Student: A cysteine sits in a loop, just after a glycine and a serine, at this site on the probable chemoreceptor glutamine deamidase CheD, a bacterial protein.

The target sequence is: MKKIFVKIGEMKYGETPDILVTMGLGSCVGVAIYDVRKKRGALLHFLLPENTRDDDNPFKYGNPGIRETLKFLVNRGSIKSDLEAKIVGGSVMFAQLLKNPDSAIGKRNIEIARKILEQEGVSITGEDVGGDYGRSMEFNLESGEVRVTSYKAGEKVI

The starting design, a three-helix minibinder, is: GAEEIMRAIREEISHYGREEAYAFLLEQQFELEHLLENSEDEHQREGVIMVLNAVKELLEELQ

Predicted starting complex, target first:
């Protein structure tokens, strides 16, 4: 068993019994993709909804980062119908500085994650999103469970 | 306002270990930089700059 840390703008792969960890989720979204049959998956930590700057790192973005994460797993032999997703984060910490709350990066990140996963036919089986506080997540490849922690909301398994 | 947000950030990280606080603050820096790049409102920009400077100072304290 090893813990593999996933930083902002990264995607990391793991297999049972690895634990993939990402910390400090505010407006960013962590996307855990689990292959329920092979007991392996990936954790993506993206920070912006769309790649509008022709950036060569897709994992900074929900689109195309989520699609690239799914392609990675399929290229390694996963079957898309065996994949399920859990999403964490997308908080709004700076609402008082925004002219339009609906344009908050956190909200847009949640929306893009749901949109892409729906388009790809991958079910979201757990969510812990929104609010105004930070979160960390641990993705256990043996069980498929995601443990979410925050000082404000405590601990939750999704 | 900006002062309330800075207090919230300090309160949040007071519950974290060093590595989690650093990761959280780094994300706040990225978001604030993005807001500054896309803001034309002078009042909004002033608030974002104040919070961004405080976040950068906190990041330096953790290194």
């Amino acid at each position: 068993m090893k813990k593999i840390f996933v930083k902002i703008g990264e995607m990391k792969y793991g297999e049972t019994p690895d634990i993939l960890v990402t910390m400090g989720l505010g407006s960013c979204v962590g996307v855990a993709i689990y292959d329920v049959r092979k007991k392996r998956g990936a954790l993506l930590h993206f920070l912006l909804p769309e790649n509008t700057r022709d950036d060569d790192n897709p994992f900074k973005y929900g689109n195309p980062g989520i699609r690239e994460t799914l392609k990675f797993l399929v290229n390694r032999g996963s079957i898309k119908s065996d994949l399920e997703a859990k999403i964490v984060g997308g908080s709004v910490m700076f609402a008082q500085l925004l002219k339009n709350p609906d344009s908050a990066i956190g909200k847009r990140n949640i929306e893009i994650a749901r949109k892409i996963l729906e388009q790809e036919g991958v079910s979201i089986t757990g969510e812990d999103v929104g609010g105004d506080y930070g979160r960390s997540m641990e993705f256990n490849l043996e069980s498929g469970e995601v443990r979410v922690t925050s000082y404000k909301a405590g601990e939750k398994v999704i | 306002g900006a002062e309330e947000i800075m207090r919230a950030i300090r309160e949040e990280i007071s519950h974290y270990g060093r590595e989690e606080a650093y990761a959280f603050l780094l994300e706040q820096q990225f978001e604030l930089e993005h807001l500054l790049e896309n803001s034309e409102d002078e009042h909004q920009r002033e608030g974002v700059i104040m919070v961004l400077n405080a976040v950068k100072e906190l990041l330096e304290e953790l290194q």

How should I read the trials?

Tutor: Each mutates the binder and is compared with the baseline, the best design so far. Structures and effects on binding are all computed judgements of a modelled interface, and nothing is measured.

Student: Trial 1 is E27→D. Binder E27 lies against target L25, G26 and C28, hydrogen-bonding to the backbone of G26, S27 and C28.

Tutor: The modelled interface improves, and this becomes the baseline. D27 keeps all three hydrogen bonds while giving up L25. The shorter acid probably fits the cysteine loop more snugly.

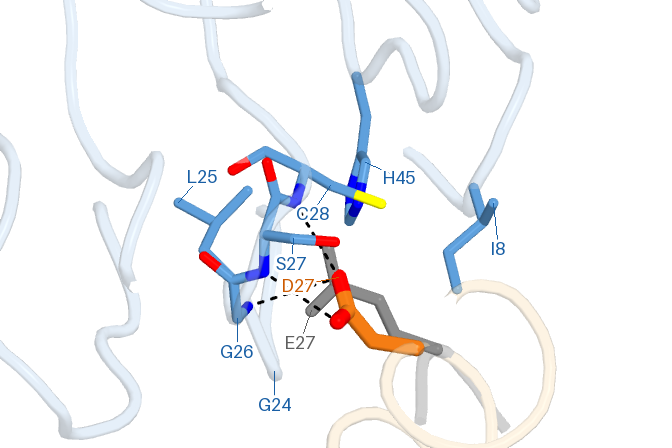
E27→D beside target G26, S27 and C28, with the old side chain gray, the new one orange and target residues blue. Here and below, any dashes link polar atoms that lie close in one sampled model; the text counts only contacts that most of the models share.

Student: What about F30→K? That helix 2 ring rests on target L47 and L48.

Tutor: It is predicted to bind worse. K30 reaches only L47, and losing hydrophobic cover on L48 may be the cost in this setting.

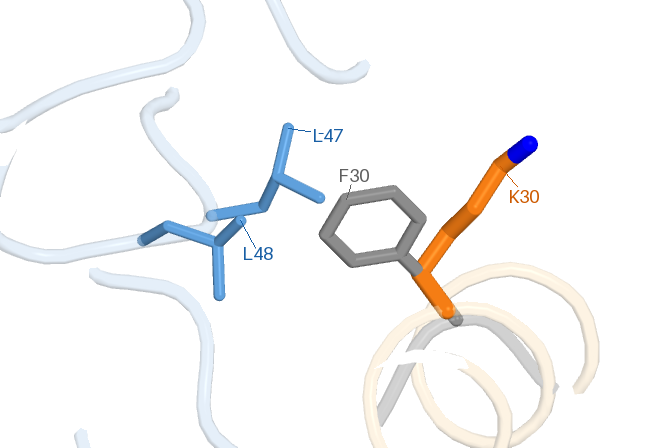
F30→K beside target L47 and L48.

Student: Trial 3 is I5→L/F30→M/D41→T. I5 touches target F94 and L97, F30 the leucine pair, and D41 just grazes K99.

Tutor: Expected affinity is about the same, so the baseline stays. L5 and M30 preserve the old contacts, plausibly because both remain hydrophobic, while T41 has no steady partner.

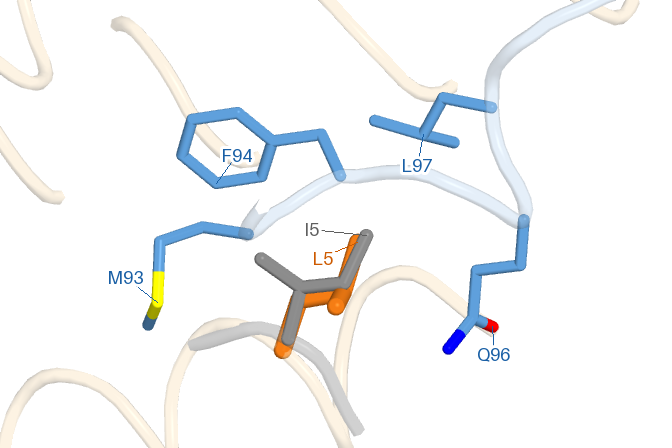
I5→L with target F94, Q96 and L97.

Student: And A23→V/F24→Y/F30→L? A23 meets target M23, F24 meets G24, M93 and G134, and F30 covers L47 and L48.

Tutor: The modelled interface deteriorates sharply. V23 adds target G24, Y24 trades M93 for G26, and L30 trades L48 for I8. The added bulk may crowd the target's glycines, but no mutation is isolated.

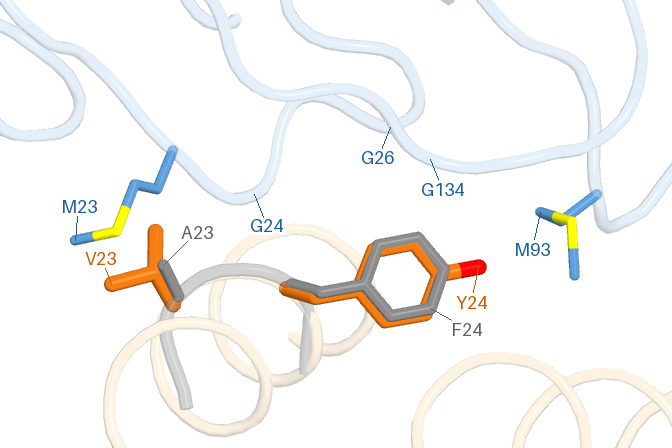
F24→Y and A23→V near target M23, G24 and M93.

Student: Trial 5 is E12→R/L35→F/N38→Q. In helix 1, E12 lies against target Y133 and Y151 and hydrogen-bonds to the G134 backbone. L35 touches L98, and N38 has no steady contact.

Tutor: This is expected to reduce affinity greatly. R12 turns to target M93, and binder G1 and E4 lose their hydrogen bonds to Q96. F35 and Q38 change no partners, which makes the charge reversal the likelier cause.

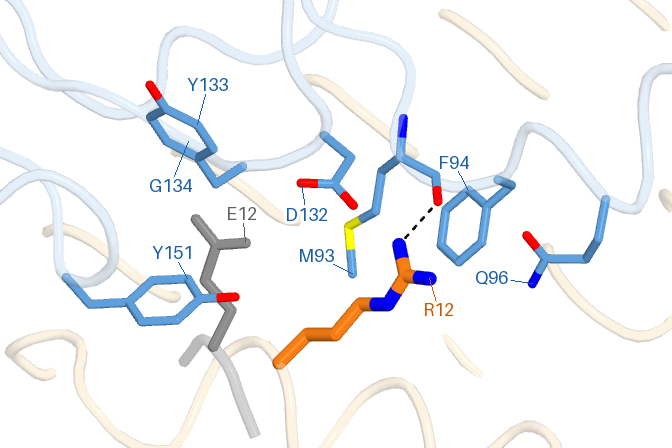
E12→R among target M93, Y133, G134 and Y151.

Student: How does E12→F/A23→R/L26→G/L32→F fare? E12 holds the target's tyrosines, A23 touches M23, L26 brushes I8, and L32 rests on F94.

Tutor: It is predicted to bind far worse. No reliable pose emerges, so contacts cannot explain it.

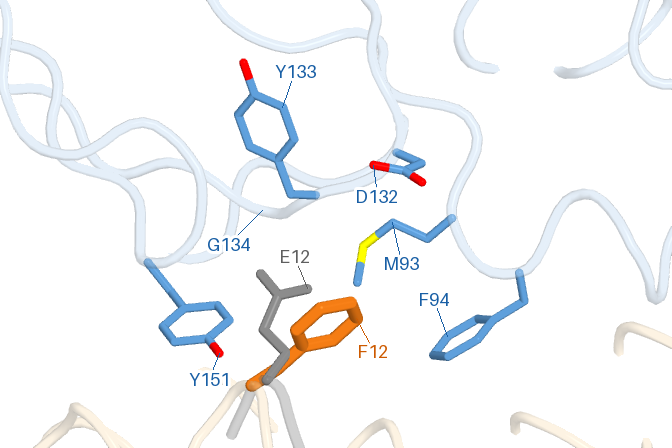
E12→F near target Y133, G134 and Y151.

Student: Trial 7 is V55→I, at a helix 3 position with no steady target contact.

Tutor: The modelled interface is essentially unchanged, and V55 stays. The extra carbon only skims target F94, probably too lightly to matter.

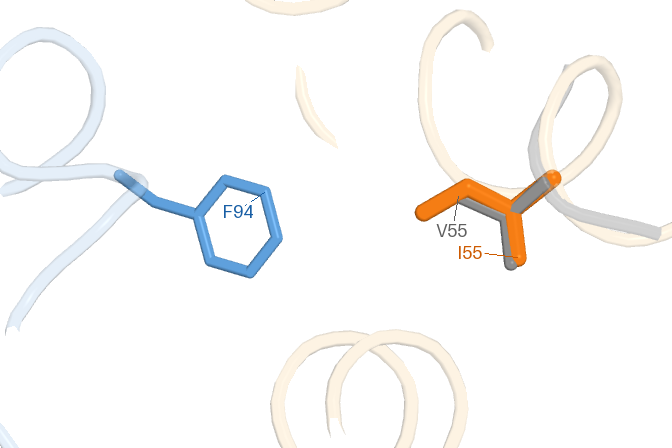
V55→I beside target F94.

Student: Then comes D27→Q/E31→L/L32→A/E37→T. D27 grips the cysteine loop, E31 touches target S27 and F94, L32 also touches F94, and E37 forms a salt bridge with R53.

Tutor: A large loss of affinity is expected. The pose shifts, A32 leaves F94, L31 moves to L47 and I105, and the salt bridge disappears. Q27 still hydrogen-bonds to the loop, so those bonds alone seem insufficient.

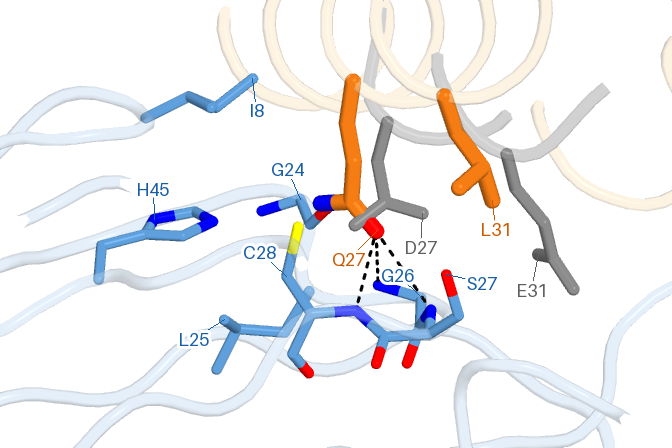
D27→Q and E31→L near target G26, S27 and C28.

Student: Trial 9 is E12→W/E20→W/Q28→V/F30→M. E12 sits by the tyrosines, and E20 touches target M23 and hydrogen-bonds to S136. Q28 meets M93 and F94, and F30 the leucine pair.

Tutor: The modelled interface deteriorates. W20 keeps its partners and adds target G24 and G134, but W12 loses the tyrosines and backbone bond, V28 loses M93, and M30 loses L48. Those losses may outweigh the gain.

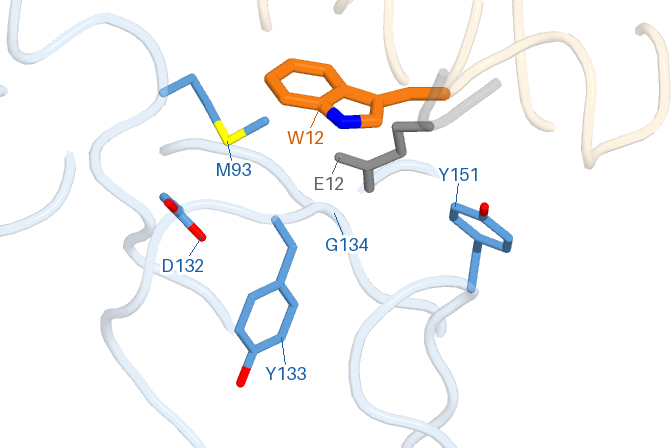
E12→W near target M93, D132 and Y133.

Student: What of E12→M/L26→F/D27→E? E12 bonds to target G134, L26 brushes I8, and D27 bonds to the cysteine loop.

Tutor: Predicted binding is much worse. F26 settles on I8 and M12 keeps the tyrosines, but methionine cannot replace the G134 hydrogen bond, and E27 misses the S27 backbone. Hydrophobic contact seems a poor substitute for these bonds.

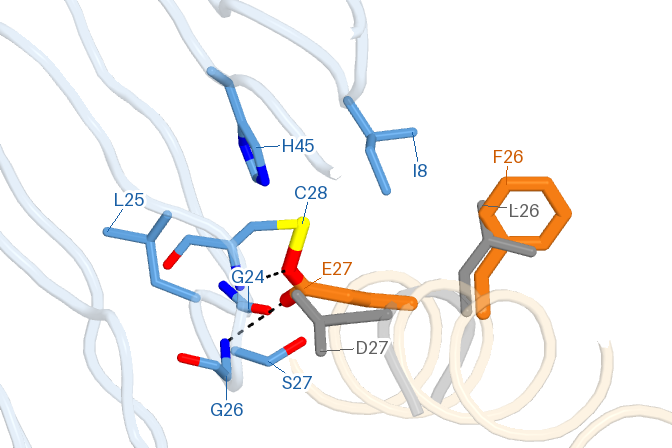
D27→E and L26→F by target I8, S27 and C28.

Student: Trial 11 is E12→L/E19→D/E20→D. E12 has its usual partners, E19 grazes target M23, and E20 touches M23 and S136.

Tutor: Here the modelled interface deteriorates greatly. D19 reaches M23, while D20 keeps only S136. L12 touches only M93, and the bonds to Q96 vanish, suggesting that helix 1 is less well seated.

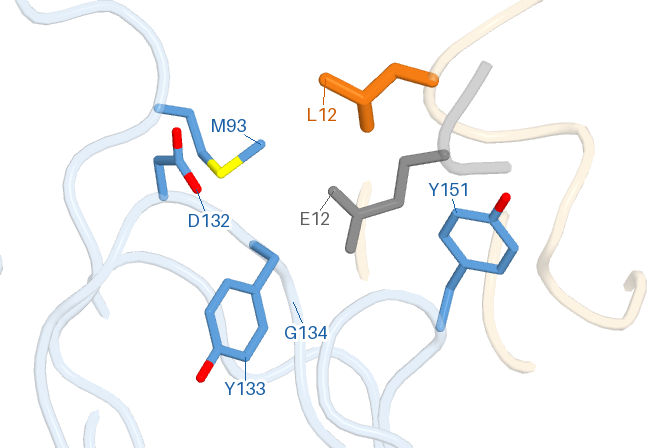
E12→L among target M93, Y133 and Y151.

Student: And E19→M/H43→Y/Q44→D? E19 grazes target M23. In the binder's loop, H43 has no steady partner, and Q44 touches target L97 and hydrogen-bonds to its backbone.

Tutor: The trio is expected to enhance affinity and joins the baseline. M19 lies against target M23 and Y43 against L98, while D44 and E42 pair backbone to backbone with L97 and K99. Added hydrophobic contact and a better seated loop could both contribute.

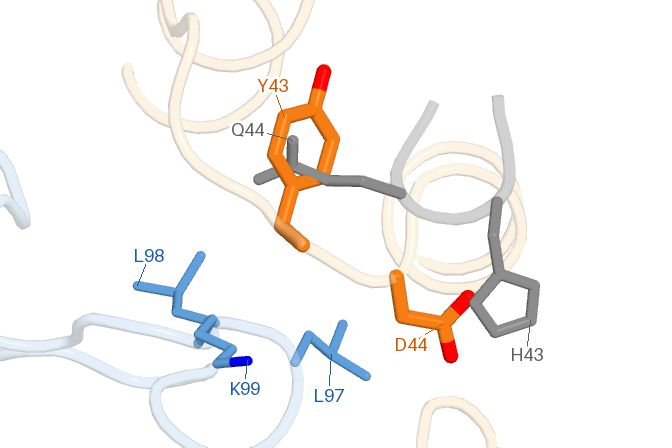
Q44→D and H43→Y along target L97, L98 and K99.

Student: Trial 13 is V48→A, trimming a helix 3 side chain that touches target L97.

Tutor: Predicted binding hardly changes, and V48 stays. Alanine nearly loses L97, so that contact appears to be secondary.

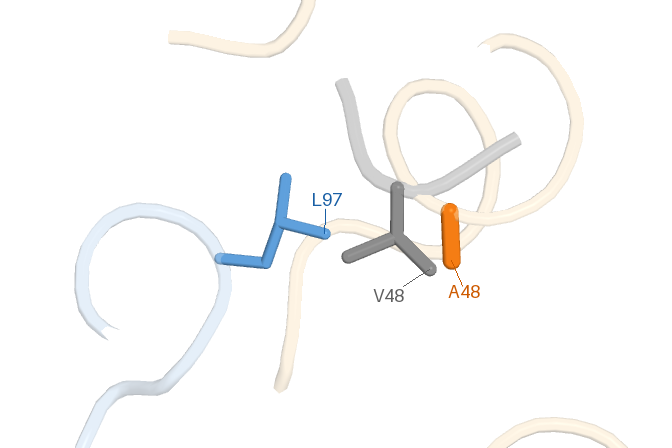
V48→A beside target L97.

Student: What about Q28→G/F30→K/D41→E/V55→I? In this baseline Q28 touches target M93, D41 hydrogen-bonds to S103, and neither F30 nor V55 has a steady contact.

Tutor: It is predicted to bind better, and all four carry forward. E41 forms a salt bridge with target R108, K30 touches L47, G28 and I55 skim F94, and binder L26 settles on I8. The longer acid may help, though it is not isolated. Lysine, unfavorable alone earlier, may cost less now that F30 had already left the leucines.

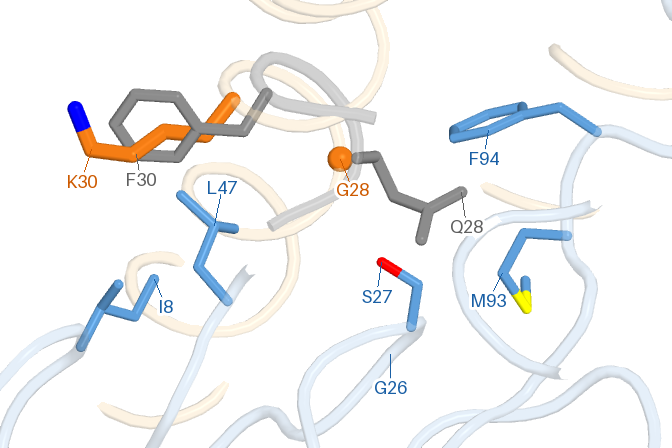
Q28→G and F30→K near target L47, M93 and F94.

Student: Trial 15 is I55→M, where isoleucine only skims target F94.

Tutor: The modelled interface holds level, so I55 remains. Methionine makes fuller contact with F94, yet this peripheral position seems to add little.

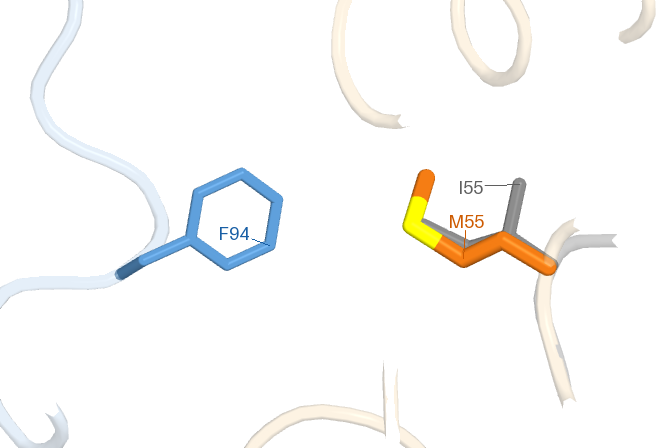
I55→M beside target F94.

Student: How about E12→L/M19→L/D27→L? E12 bonds to target G134, M19 touches F5 and M23, and D27 bonds to the cysteine loop.

Tutor: Expected affinity falls steeply, and the pose shifts. L12 retains only Y151, L19 loses its partners, and L27 lies against target G24, G26 and M93. Leucine side chains cannot hydrogen-bond, so two likely anchors go at once.

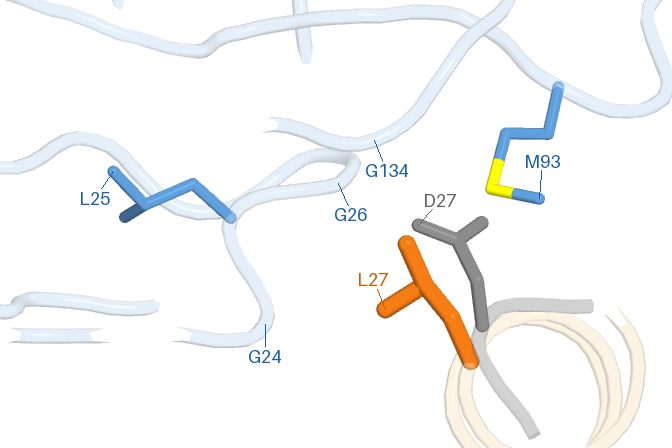
D27→L near target G24, G26 and M93, with the old binder laid onto the new pose.

Student: Trial 17 is E12→M/H15→F/D44→Y/G47→V. E12 holds the tyrosines and target G134, H15 touches Y151, D44 pairs with L97, and G47 grazes L97.

Tutor: This design is predicted to bind far worse. F15 keeps Y151, and Y44 and V47 touch L97, but M12 moves to M93. Hydrogen bonds to G134, Q96 and L97 are lost, which the added hydrophobic bulk apparently cannot offset.

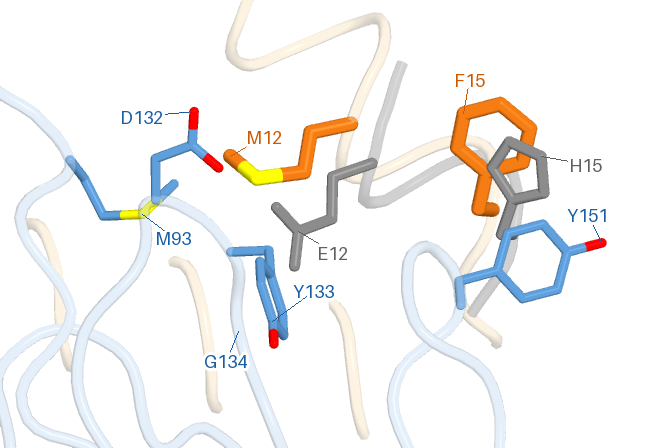
E12→M and H15→F near target M93, Y133 and Y151.

Student: And E31→D/L32→A/V48→L? E31 hydrogen-bonds to target S27 and touches F94 and I105, L32 rests on F94, and V48 on L97.

Tutor: The modelled interface deteriorates severely, leaving no dependable pose. Shortening both neighbors of F94 might remove needed support, but there are no contacts to check that against.

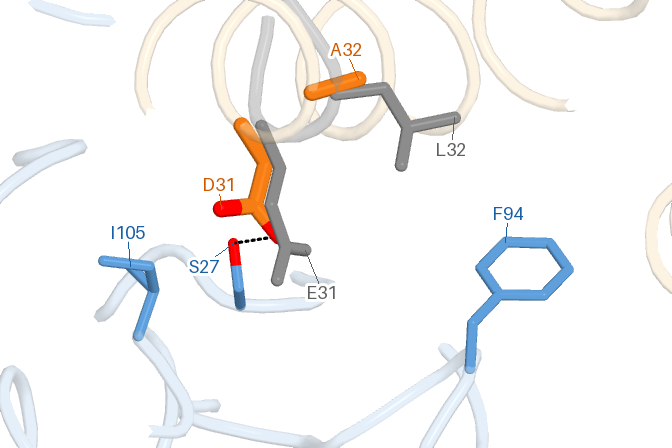
E31→D and L32→A near target S27, F94 and I105.

Student: Trial 19 is E20→L. E20 touches target M23 and hydrogen-bonds to S136.

Tutor: No clear change in affinity is expected, so E20 stays. Leucine keeps M23 without the S136 bond, suggesting that this bond is dispensable.

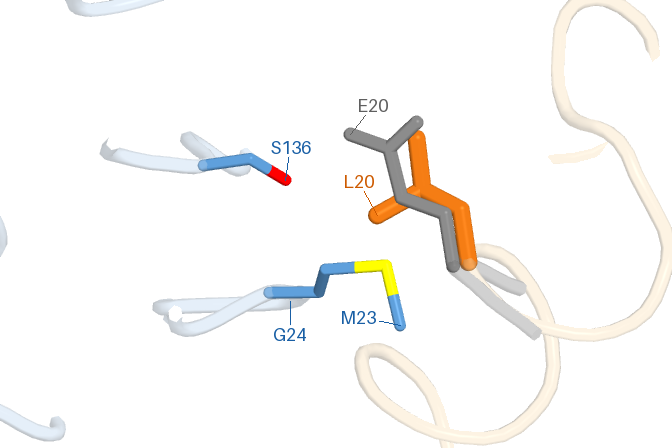
E20→L beside target M23, G24 and S136.

Student: Which design is best overall?

Tutor: The baseline from trial 14, carrying E19→M/E27→D/Q28→G/F30→K/D41→E/H43→Y/Q44→D/V55→I. Its modelled interface is confident, and it is predicted to bind far better than the start.

Its sequence is: GAEEIMRAIREEISHYGRMEAYAFLLDGQKELEHLLENSEEEYDREGVIMVLNAIKELLEELQ

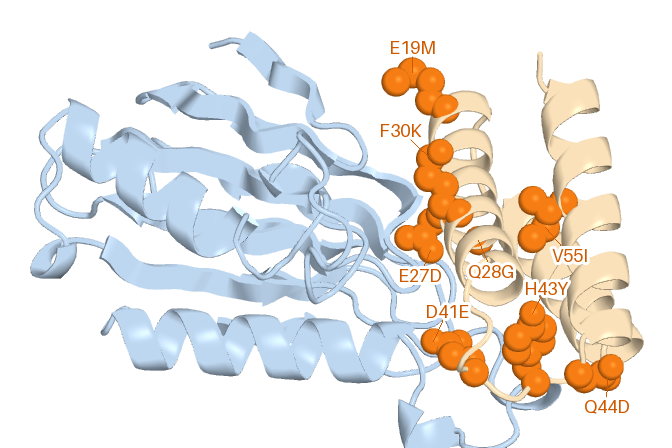
The whole final complex, with the target pale blue, the binder pale orange and side chains that differ from the start as orange spheres.

Student: So what does this target want from a binder?

Tutor: The predictions favor a short acid at binder position 27, hydrogen-bonded to the backbone of target G26, S27 and C28. They also favor glutamate at 12, by target G134 and the tyrosines, and at 31, by S27. Every design replacing E12 or E31 has lower expected affinity, though other mutations always came along.

Around these, the favored design covers hydrophobic patches: F24 on target M93, I5 and L32 on F94, M19 on F5 and M23, and L35 and Y43 on L98. Its loop pairs with the backbone of target L97 and K99 and offers E41 to R108. Binder positions 20, 48 and 55 tolerate the substitutions tried, while 30 depends on context.

The predictions argue against trading the acids at 12, 27 and 31 for hydrophobic side chains, reversing the charge at 12, or shortening 31 and 32 together.